The target is Gp40.

Target sequence: MPLLSHYAVTTGLADTAHIIHHTGGTLRTATDIASRINTLNPDIDLDHQINQLLSIETDLYNIYKTINTILQEQA

Starting binder: IDEDDEDYEEDRGLRRFVVRGWKRLKKKLRRAMVKIVAIFLALVRKAVPLDDPDVAVELVDELFELLFELVRLVR

The two are predicted to dock like this:
């Protein structure tokens, strides 16, 4: 296997996993903001938005796990 | 330059398999990012009418900071 092609693929996957992990933290912060909005005005219904954020966080976590599994198989 | 046909064929097959998996991951990630942007804008709209304008501005600023971080990450 050409070492350069392997490095390009694994480096790209590692960078993407880092972006996904950081994005997950950002989504948790956004969920906290949504909860704070609902606390300040309980008439504002944010259940749909919170559920969407949680669903997206789950999707990103699954992608993150897949990337890490691929990277571990390369190590 | 490695001209071993067996190594070359194995490397090509591995690269194509990883590249196809990577294309699926990128598509899923892009779809997730579009959803995240839409949710952030929905949270901004719901934060604007809060009764305390100083709190509303603070929450809107936090949401836009998160959005700009996401844009910088994915460019």
């Amino acid at each position: 296997m050409p070492l350069l092609s392997h490095y390009a693929v694994t480096t790209g996957l590692a960078d993407t996993a880092h972006i996904i992990h950081h994005t997950g933290g950002t989504l948790r912060t956004a969920t906290d903001i949504a909860s704070r909005i609902n606390t300040l005005n309980p008439d504002i219904d944010l259940d749909h938005q919170i559920n969407q954020l949680l669903s997206i966080e789950t999707d990103l976590y699954n992608i993150y796990k897949t990337i890490n599994t691929i990277l571990q198989e390369q190590a | 330059i490695d001209e071993d046909d067996e190594d070359y064929e194995e490397d090509r097959g591995l690269r194509r398999f990883v590249v196809r998996g990577w294309k699926r991951l990128k598509k899923k990630l892009r779809r997730a990012m579009v959803k995240i942007v839409a949710i952030f804008l929905a949270l901004v709209r719901k934060a604007v009418p809060l009764d305390d304008p100083d709190v509303a501005v603070e929450l809107v600023d936090e949401l836009f900071e998160l959005l700009f971080e996401l844009v910088r990450l994915v460019r």

All structures and effects of edits described here are computed predictions, not measurements.

In what direction, if any, would the binder edits K46R/L66F move binding to the target?

Prediction: Downward. In the starting binder, K46 on the first helix lies against target I44 and L46 and hydrogen-bonds to the backbone of D45, while L66 on the second helix meets target T26, T29 and A30. The variant cannot be placed reliably on the target, so contacts cannot explain the loss. The starting design stays.

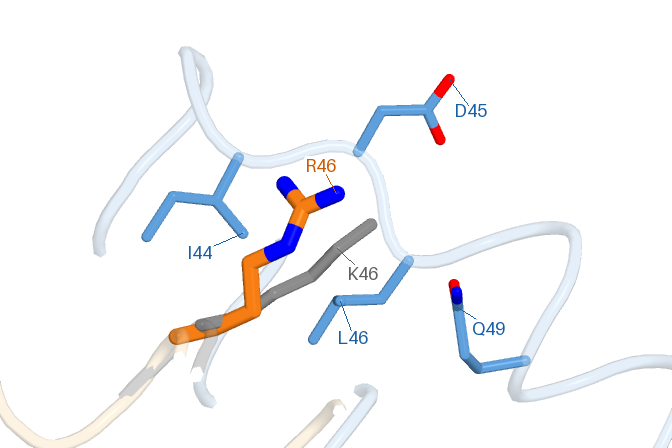
K46R near target I44, D45, L46 and Q49, with the old side chain gray, the new one orange and target residues blue. In every panel, a dashed line is a polar contact in that particular model; the text counts only contacts that most of the models share.

Does the A42V/E65D variant bind more tightly than the best design so far?

Prediction: Yes, more tightly. On the first helix, A42 only grazes target Q49, whereas the larger valine rests against it, taking over from binder L43. Position 65 on the second helix has no lasting contact either way, though binder E62 gains target I33. Closer packing may help, but neither edit can be credited alone. Both are carried forward.

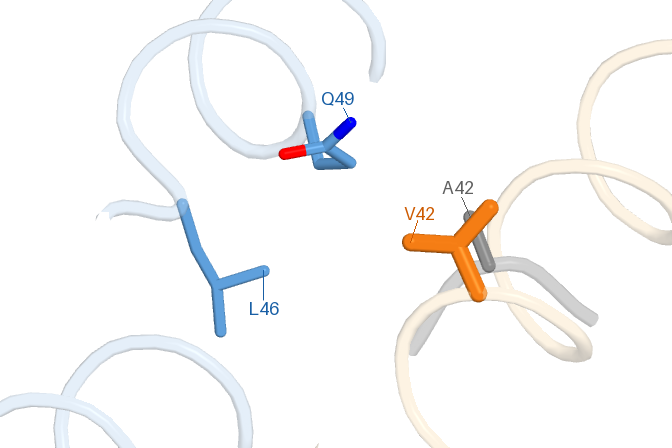
A42V with target L46 and Q49.

Where does the G21Q variant stand in binding relative to the best design so far?

Prediction: Ahead. Glycine at this first-helix position makes no stable contact, while glutamine reaches target I70. Nearby, binder V18, W22 and L25 pick up target Q74, V9 and T66, respectively. The gain could come from this packing or from glutamine's greater tendency to form a helix. G21Q is kept.

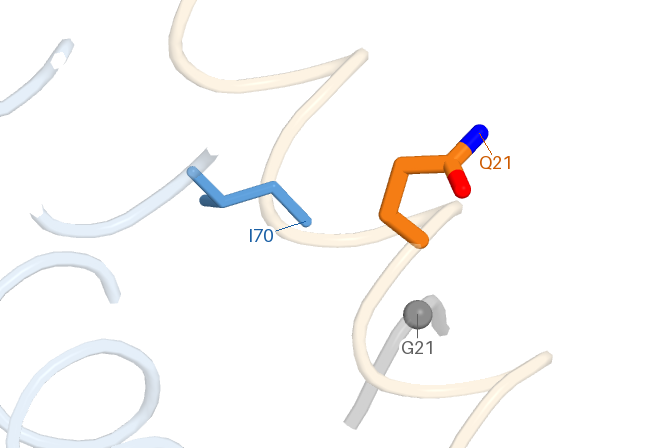
G21Q with target I70.

Any binding benefit from W22L?

Prediction: No benefit, no harm. The first-helix tryptophan covers target V9, G12 and L13, and leucine holds on to L13 alone. The large ring's extra coverage therefore seems to add little. W22 stays.

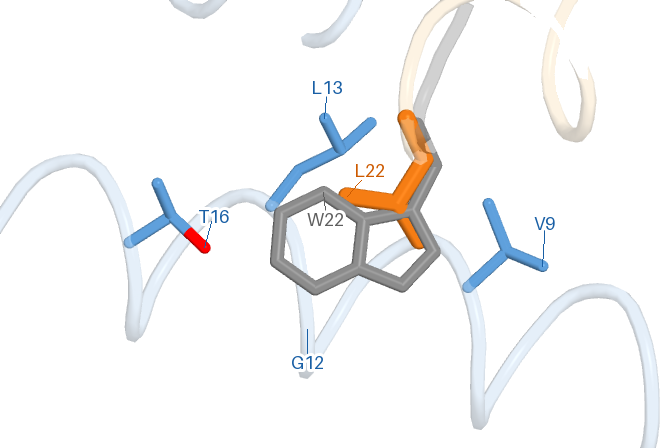
W22L with target V9, G12, L13 and T16.

Which word fits the K35R variant's binding: stronger or weaker?

Prediction: Neither; about equal. Both side chains lean on target I56 from the first helix, and arginine adds a salt bridge to target D59. The cost of drawing charged groups out of water may offset their attraction. The edit is not kept.

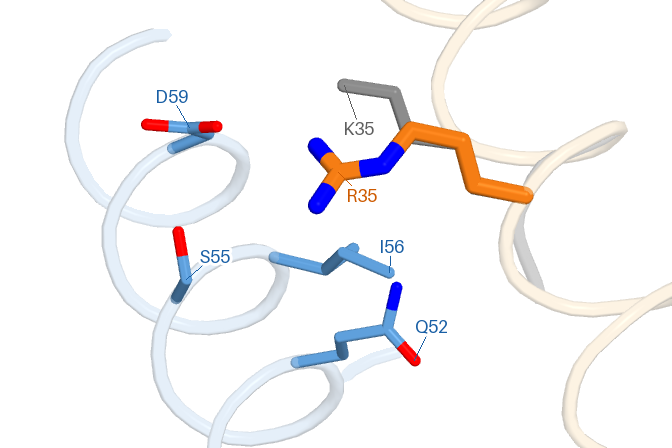
K35R with target Q52, S55, I56 and D59.

In what direction, if any, would L50Q move binding?

Prediction: Downward. L50, in the loop between the binder's helices, nestles against target I37 and L40. Glutamine trades that packing for a hydrogen bond to target N41, and contacts shift along both binder helices. A polar bond appears to be a poor substitute for covering this hydrophobic patch, and L50 is retained.

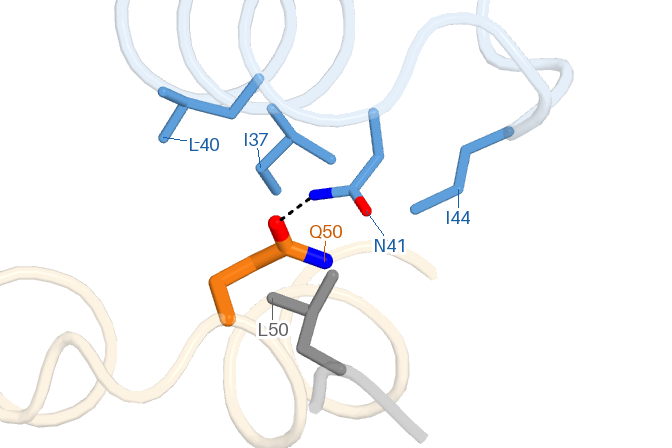
L50Q with target I37, L40, N41 and I44.

Does the W22H variant bind more tightly than the best design so far?

Prediction: Yes, more tightly. Histidine gives up tryptophan's contact with target V9 but keeps G12 and L13, adds T16, and hydrogen-bonds to both T16 and the G12 backbone. Elsewhere, binder L29 gains target I19, while binder V18 loses target Q74 and binder Q21 loses target I70. Since leucine here makes no difference, the likely advantage is a ring that can both pack and form these hydrogen bonds, rather than smaller size alone. W22H is carried forward.

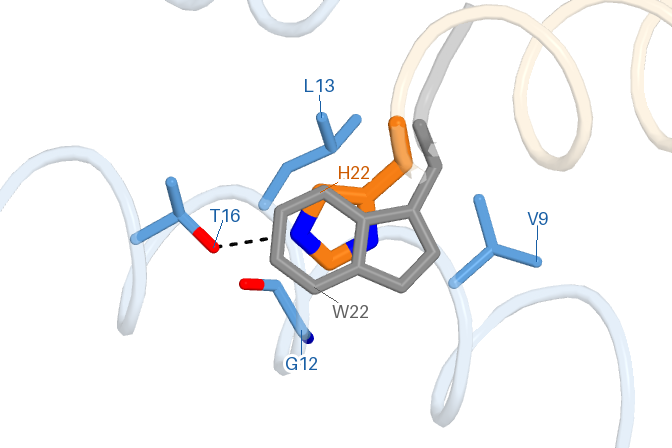
W22H with target V9, G12, L13 and T16.

Where does the K28R/L59F variant stand in binding against the best design so far?

Prediction: Far behind. On the first helix, R28 settles onto target I63, which lysine only brushes. On the second, position 59 moves from target R36 to I33 and I37. Binder M33, F40 and L43 lose target T23, T26 and A30, respectively, suggesting that the pair disturbs how the first helix sits. Neither edit is kept.

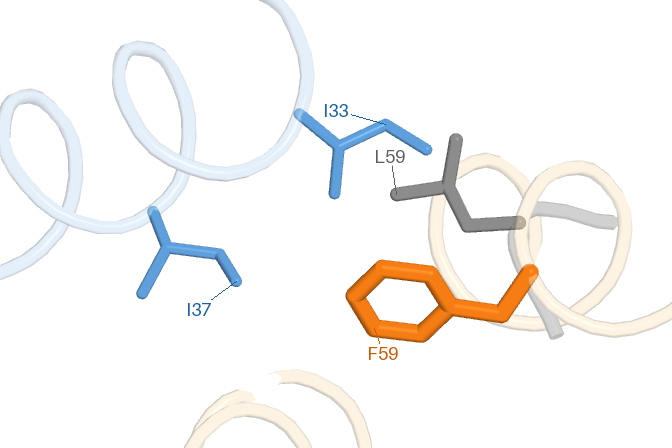
L59F with target I33 and I37, the old binder superimposed on the new pose.

Any binding benefit from K46R alone?

Prediction: No benefit, no harm. Arginine lies against target I44 and L46 just as lysine does, probably because both have a long nonpolar stem. This points to L66F as the trouble in K46R/L66F, although the binder has since changed elsewhere. K46 stays.

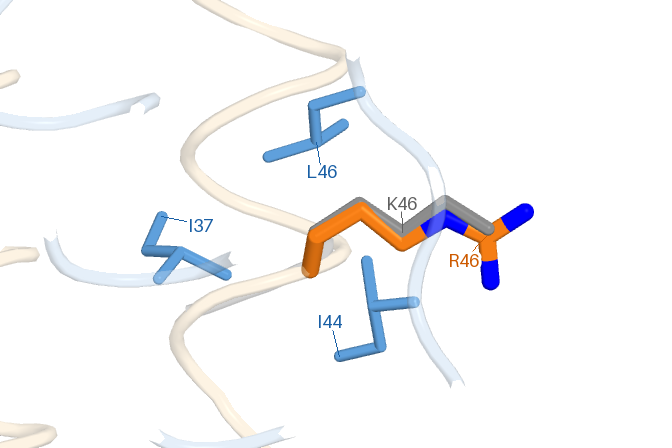
K46R with target I37, I44 and L46.

Is the A32N variant's binding stronger or weaker?

Prediction: Neither; about equal. Alanine on the first helix hardly reaches target I56 and L60, while asparagine packs against both. A polar amide may gain little from touching hydrophobic side chains. The edit is set aside.

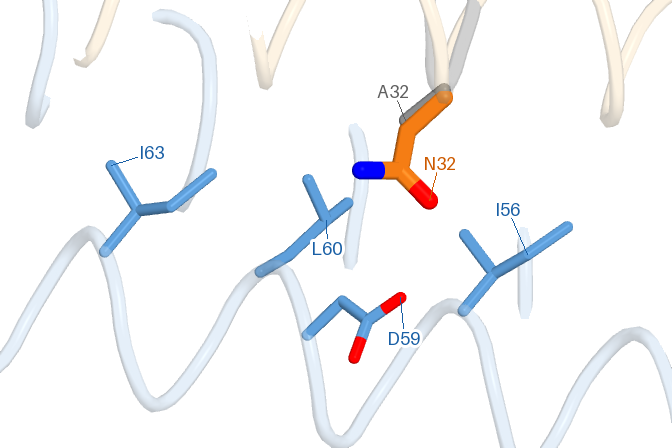
A32N with target I56, D59, L60 and I63.

Which way, if any, would V55F move binding?

Prediction: Downward. V55 on the second helix skims target R36 and L40. Phenylalanine presses onto target R36 and I37, while binder L59 loses the former and binder A47 the latter. Despite new contacts elsewhere, the ring seems to displace useful neighbours. V55 stays.

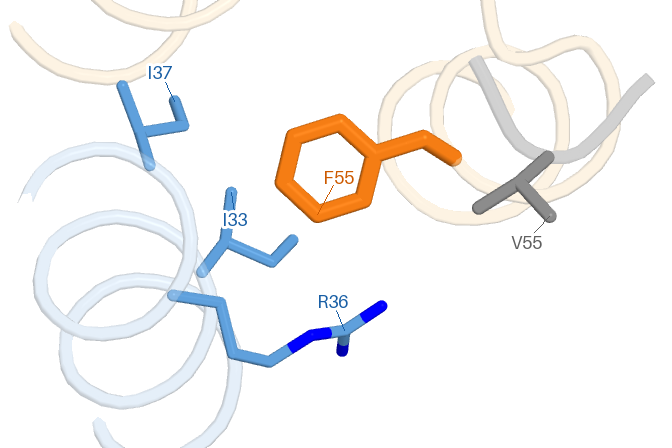
V55F with target I33, R36 and I37, the old binder overlaid on the new pose.

Does the A38R variant bind more tightly than the best design so far?

Prediction: No, just as tightly. Neither alanine nor arginine at this first-helix position keeps in touch with the target, so the added length and charge appear to find no partner. The edit is dropped.

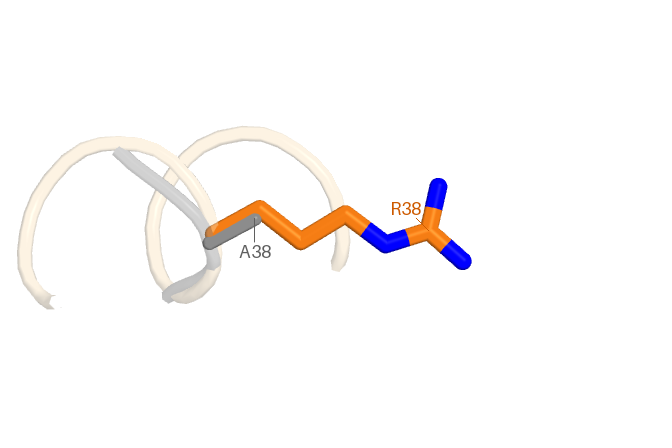
A38R, with no target residue near enough to draw.

Where does the L50M variant stand in binding relative to the best design so far?

Prediction: Behind. In the loop, methionine keeps leucine's contact with target I37 but loses L40, and binder A47 also comes off target I37. Together with L50Q, this suggests that hydrophobicity is not enough and that leucine's branched shape suits the patch. L50 is retained.

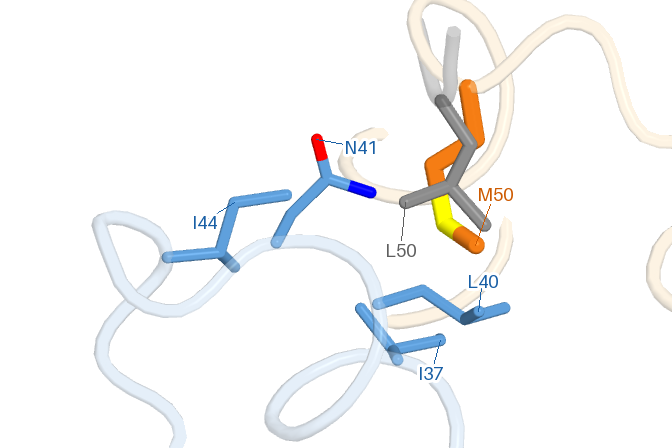
L50M with target I37, L40, N41 and I44.

Any binding benefit from L59F/E69A?

Prediction: None. The pair is a liability. On the second helix, position 59 leaves target R36 for I33, and A69 grazes target I19 where glutamate has no lasting contact. Binder E62 and L63 lose target I33, and binder L66 loses target T29. The ring may crowd out its neighbours, but this variant cannot separate the edits. Both are discarded.

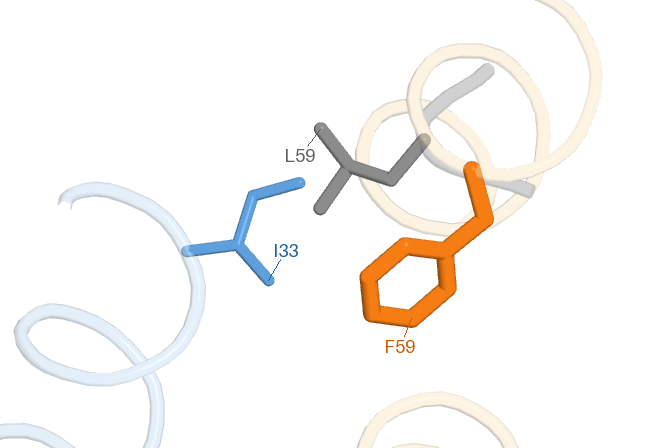
L59F with target I33, the old binder superimposed on the new pose.

Which word fits the I39V/L66A variant's binding: stronger or weaker?

Prediction: Weaker. On the first helix, V39 preserves isoleucine's contacts with target Q49, Q52 and L53. On the second, A66 still touches target T29 but no longer reaches T26. Binder L50 and E62 also lose target I37 and I33, respectively. Lost packing is a plausible cause, and neither edit is kept.

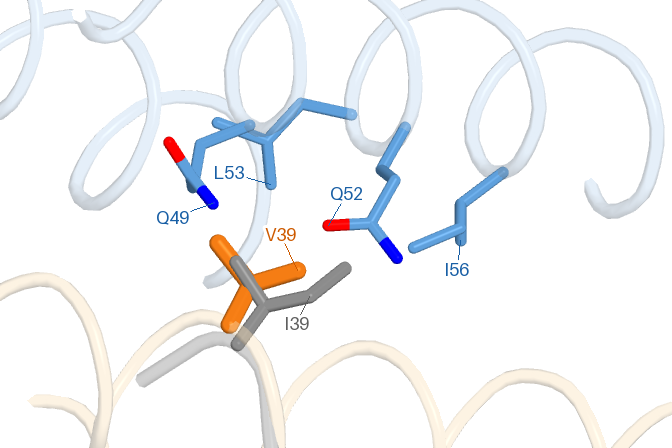
I39V with target Q49, Q52, L53 and I56.

In what direction, if any, would I39V alone move binding?

Prediction: No direction; it stays put. Valine again meets target Q49, Q52 and L53, so isoleucine's extra carbon seems dispensable. That implicates L66A in the previous loss, perhaps because alanine is too short to span target T26 and T29. I39 stays.

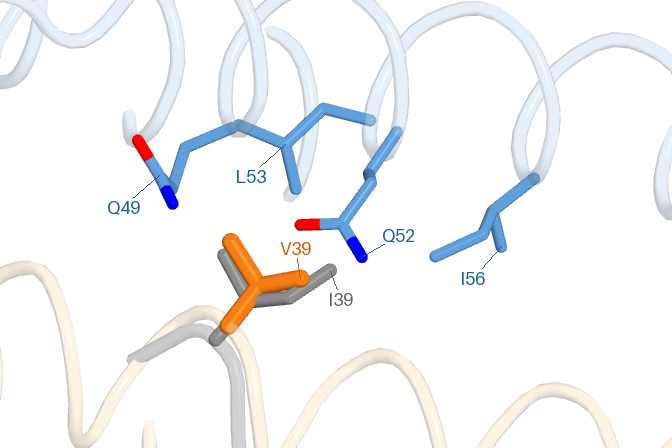
I39V with target Q49, Q52, L53 and I56.

Does the Y8M variant bind more tightly than the best design so far?

Prediction: No, just as tightly. Position 8 lies early in the first helix, where neither tyrosine nor methionine holds a contact with the target. The edit is not adopted.

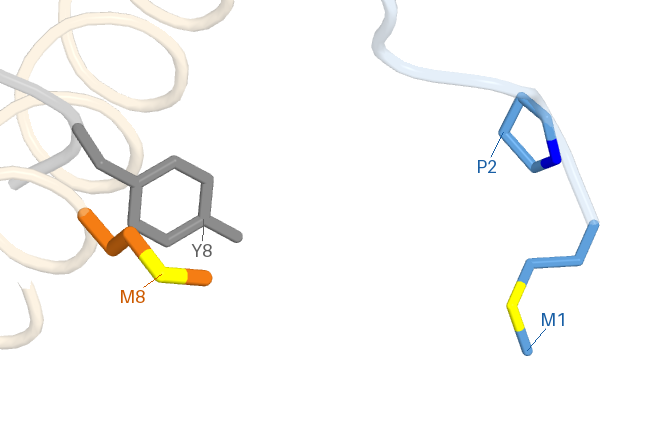
Y8M with target M1 and P2.

Where does the L25M/K28R variant stand in binding against the best design so far?

Prediction: Level with it. On the first helix, M25 keeps leucine's contacts with target I63 and T66 and adds I67, while R28 rests more fully on target I63 than lysine does. More contact with this patch brings no evident reward, and neither edit is carried forward.

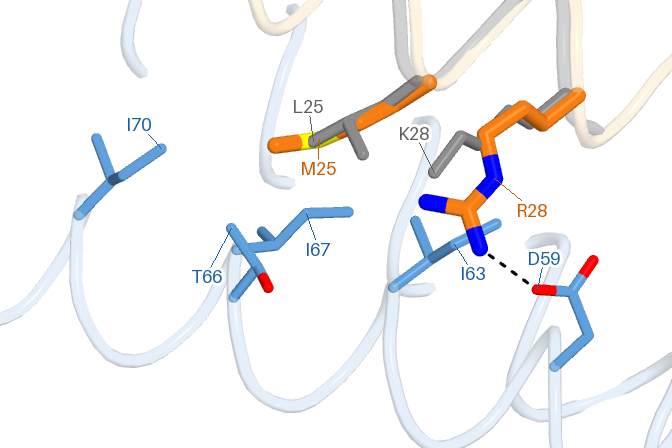
L25M/K28R with target D59, I63, T66, I67 and I70.

Any binding benefit from L59F alone?

Prediction: None. It's a liability. Phenylalanine again exchanges leucine's contact with target R36 for I33. Binder E62 loses target I33, and binder M33 and L43 lose target T23 and L46, respectively. The bulky ring appears to unsettle the fit of both helices. It probably contributes to both earlier losses involving L59F, though it does not by itself account for the larger drop with K28R/L59F. L59 stays.

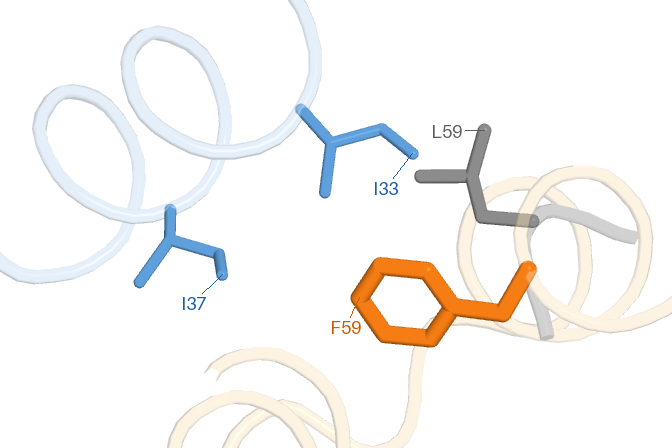
L59F with target I33 and I37, the old binder overlaid on the new pose.

Which design comes out best overall?

Prediction: The one carrying G21Q/W22H/A42V/E65D. It is expected to bind far better than the starting binder, and its interface is modelled with confidence.

Final binder: IDEDDEDYEEDRGLRRFVVRQHKRLKKKLRRAMVKIVAIFLVLVRKAVPLDDPDVAVELVDELFDLLFELVRLVR

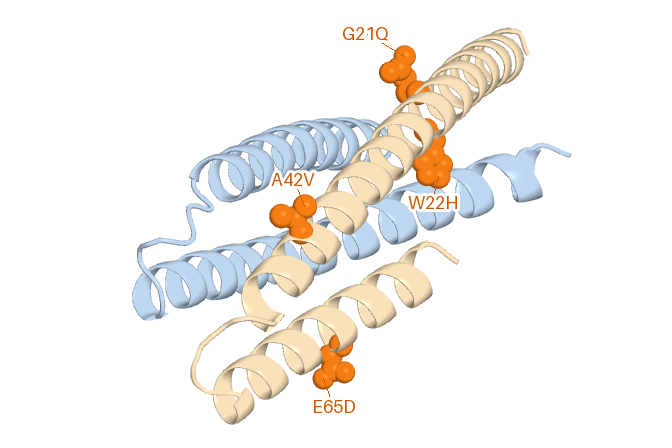
The final complex, with the target pale blue, the binder pale orange and the side chains that differ from the start as orange spheres.

What does this target want from a binder?

The predictions favor a long, mostly hydrophobic face built from two helices. On the binder's first helix, V18, L25, L29, M33, I36, I39, F40, L43 and A47 follow a target surface that includes V9, I19, I20, L27, A30, I37, L53, I56 and I63. On its second, L63, L66, L70 and L73 cover the target from I33 back to H22.

At binder position 22, they favor histidine, which can pack while hydrogen-bonding to target G12 and T16. Glutamine is preferred to glycine at 21, although its contact with target I70 does not survive in the final design. Valine at 42, against target Q49, and aspartate at 65 are supported only as a pair. Leucine is the best residue tried at binder 50, against target I37 and L40, and at binder 59, against target R36. It probably is at 66 too, where the evidence comes from paired edits. Binder 39 accepts isoleucine or valine, and 46 lysine or arginine.

The predictions argue against phenylalanine at binder 55 or 59, glutamine or methionine at 50, and probably a much larger or smaller side chain at 66. Extra contacts with target D59, L60, I63 and I67 bring no computed gain, nor do the edits at binder 8 and 38, which stay clear of the target.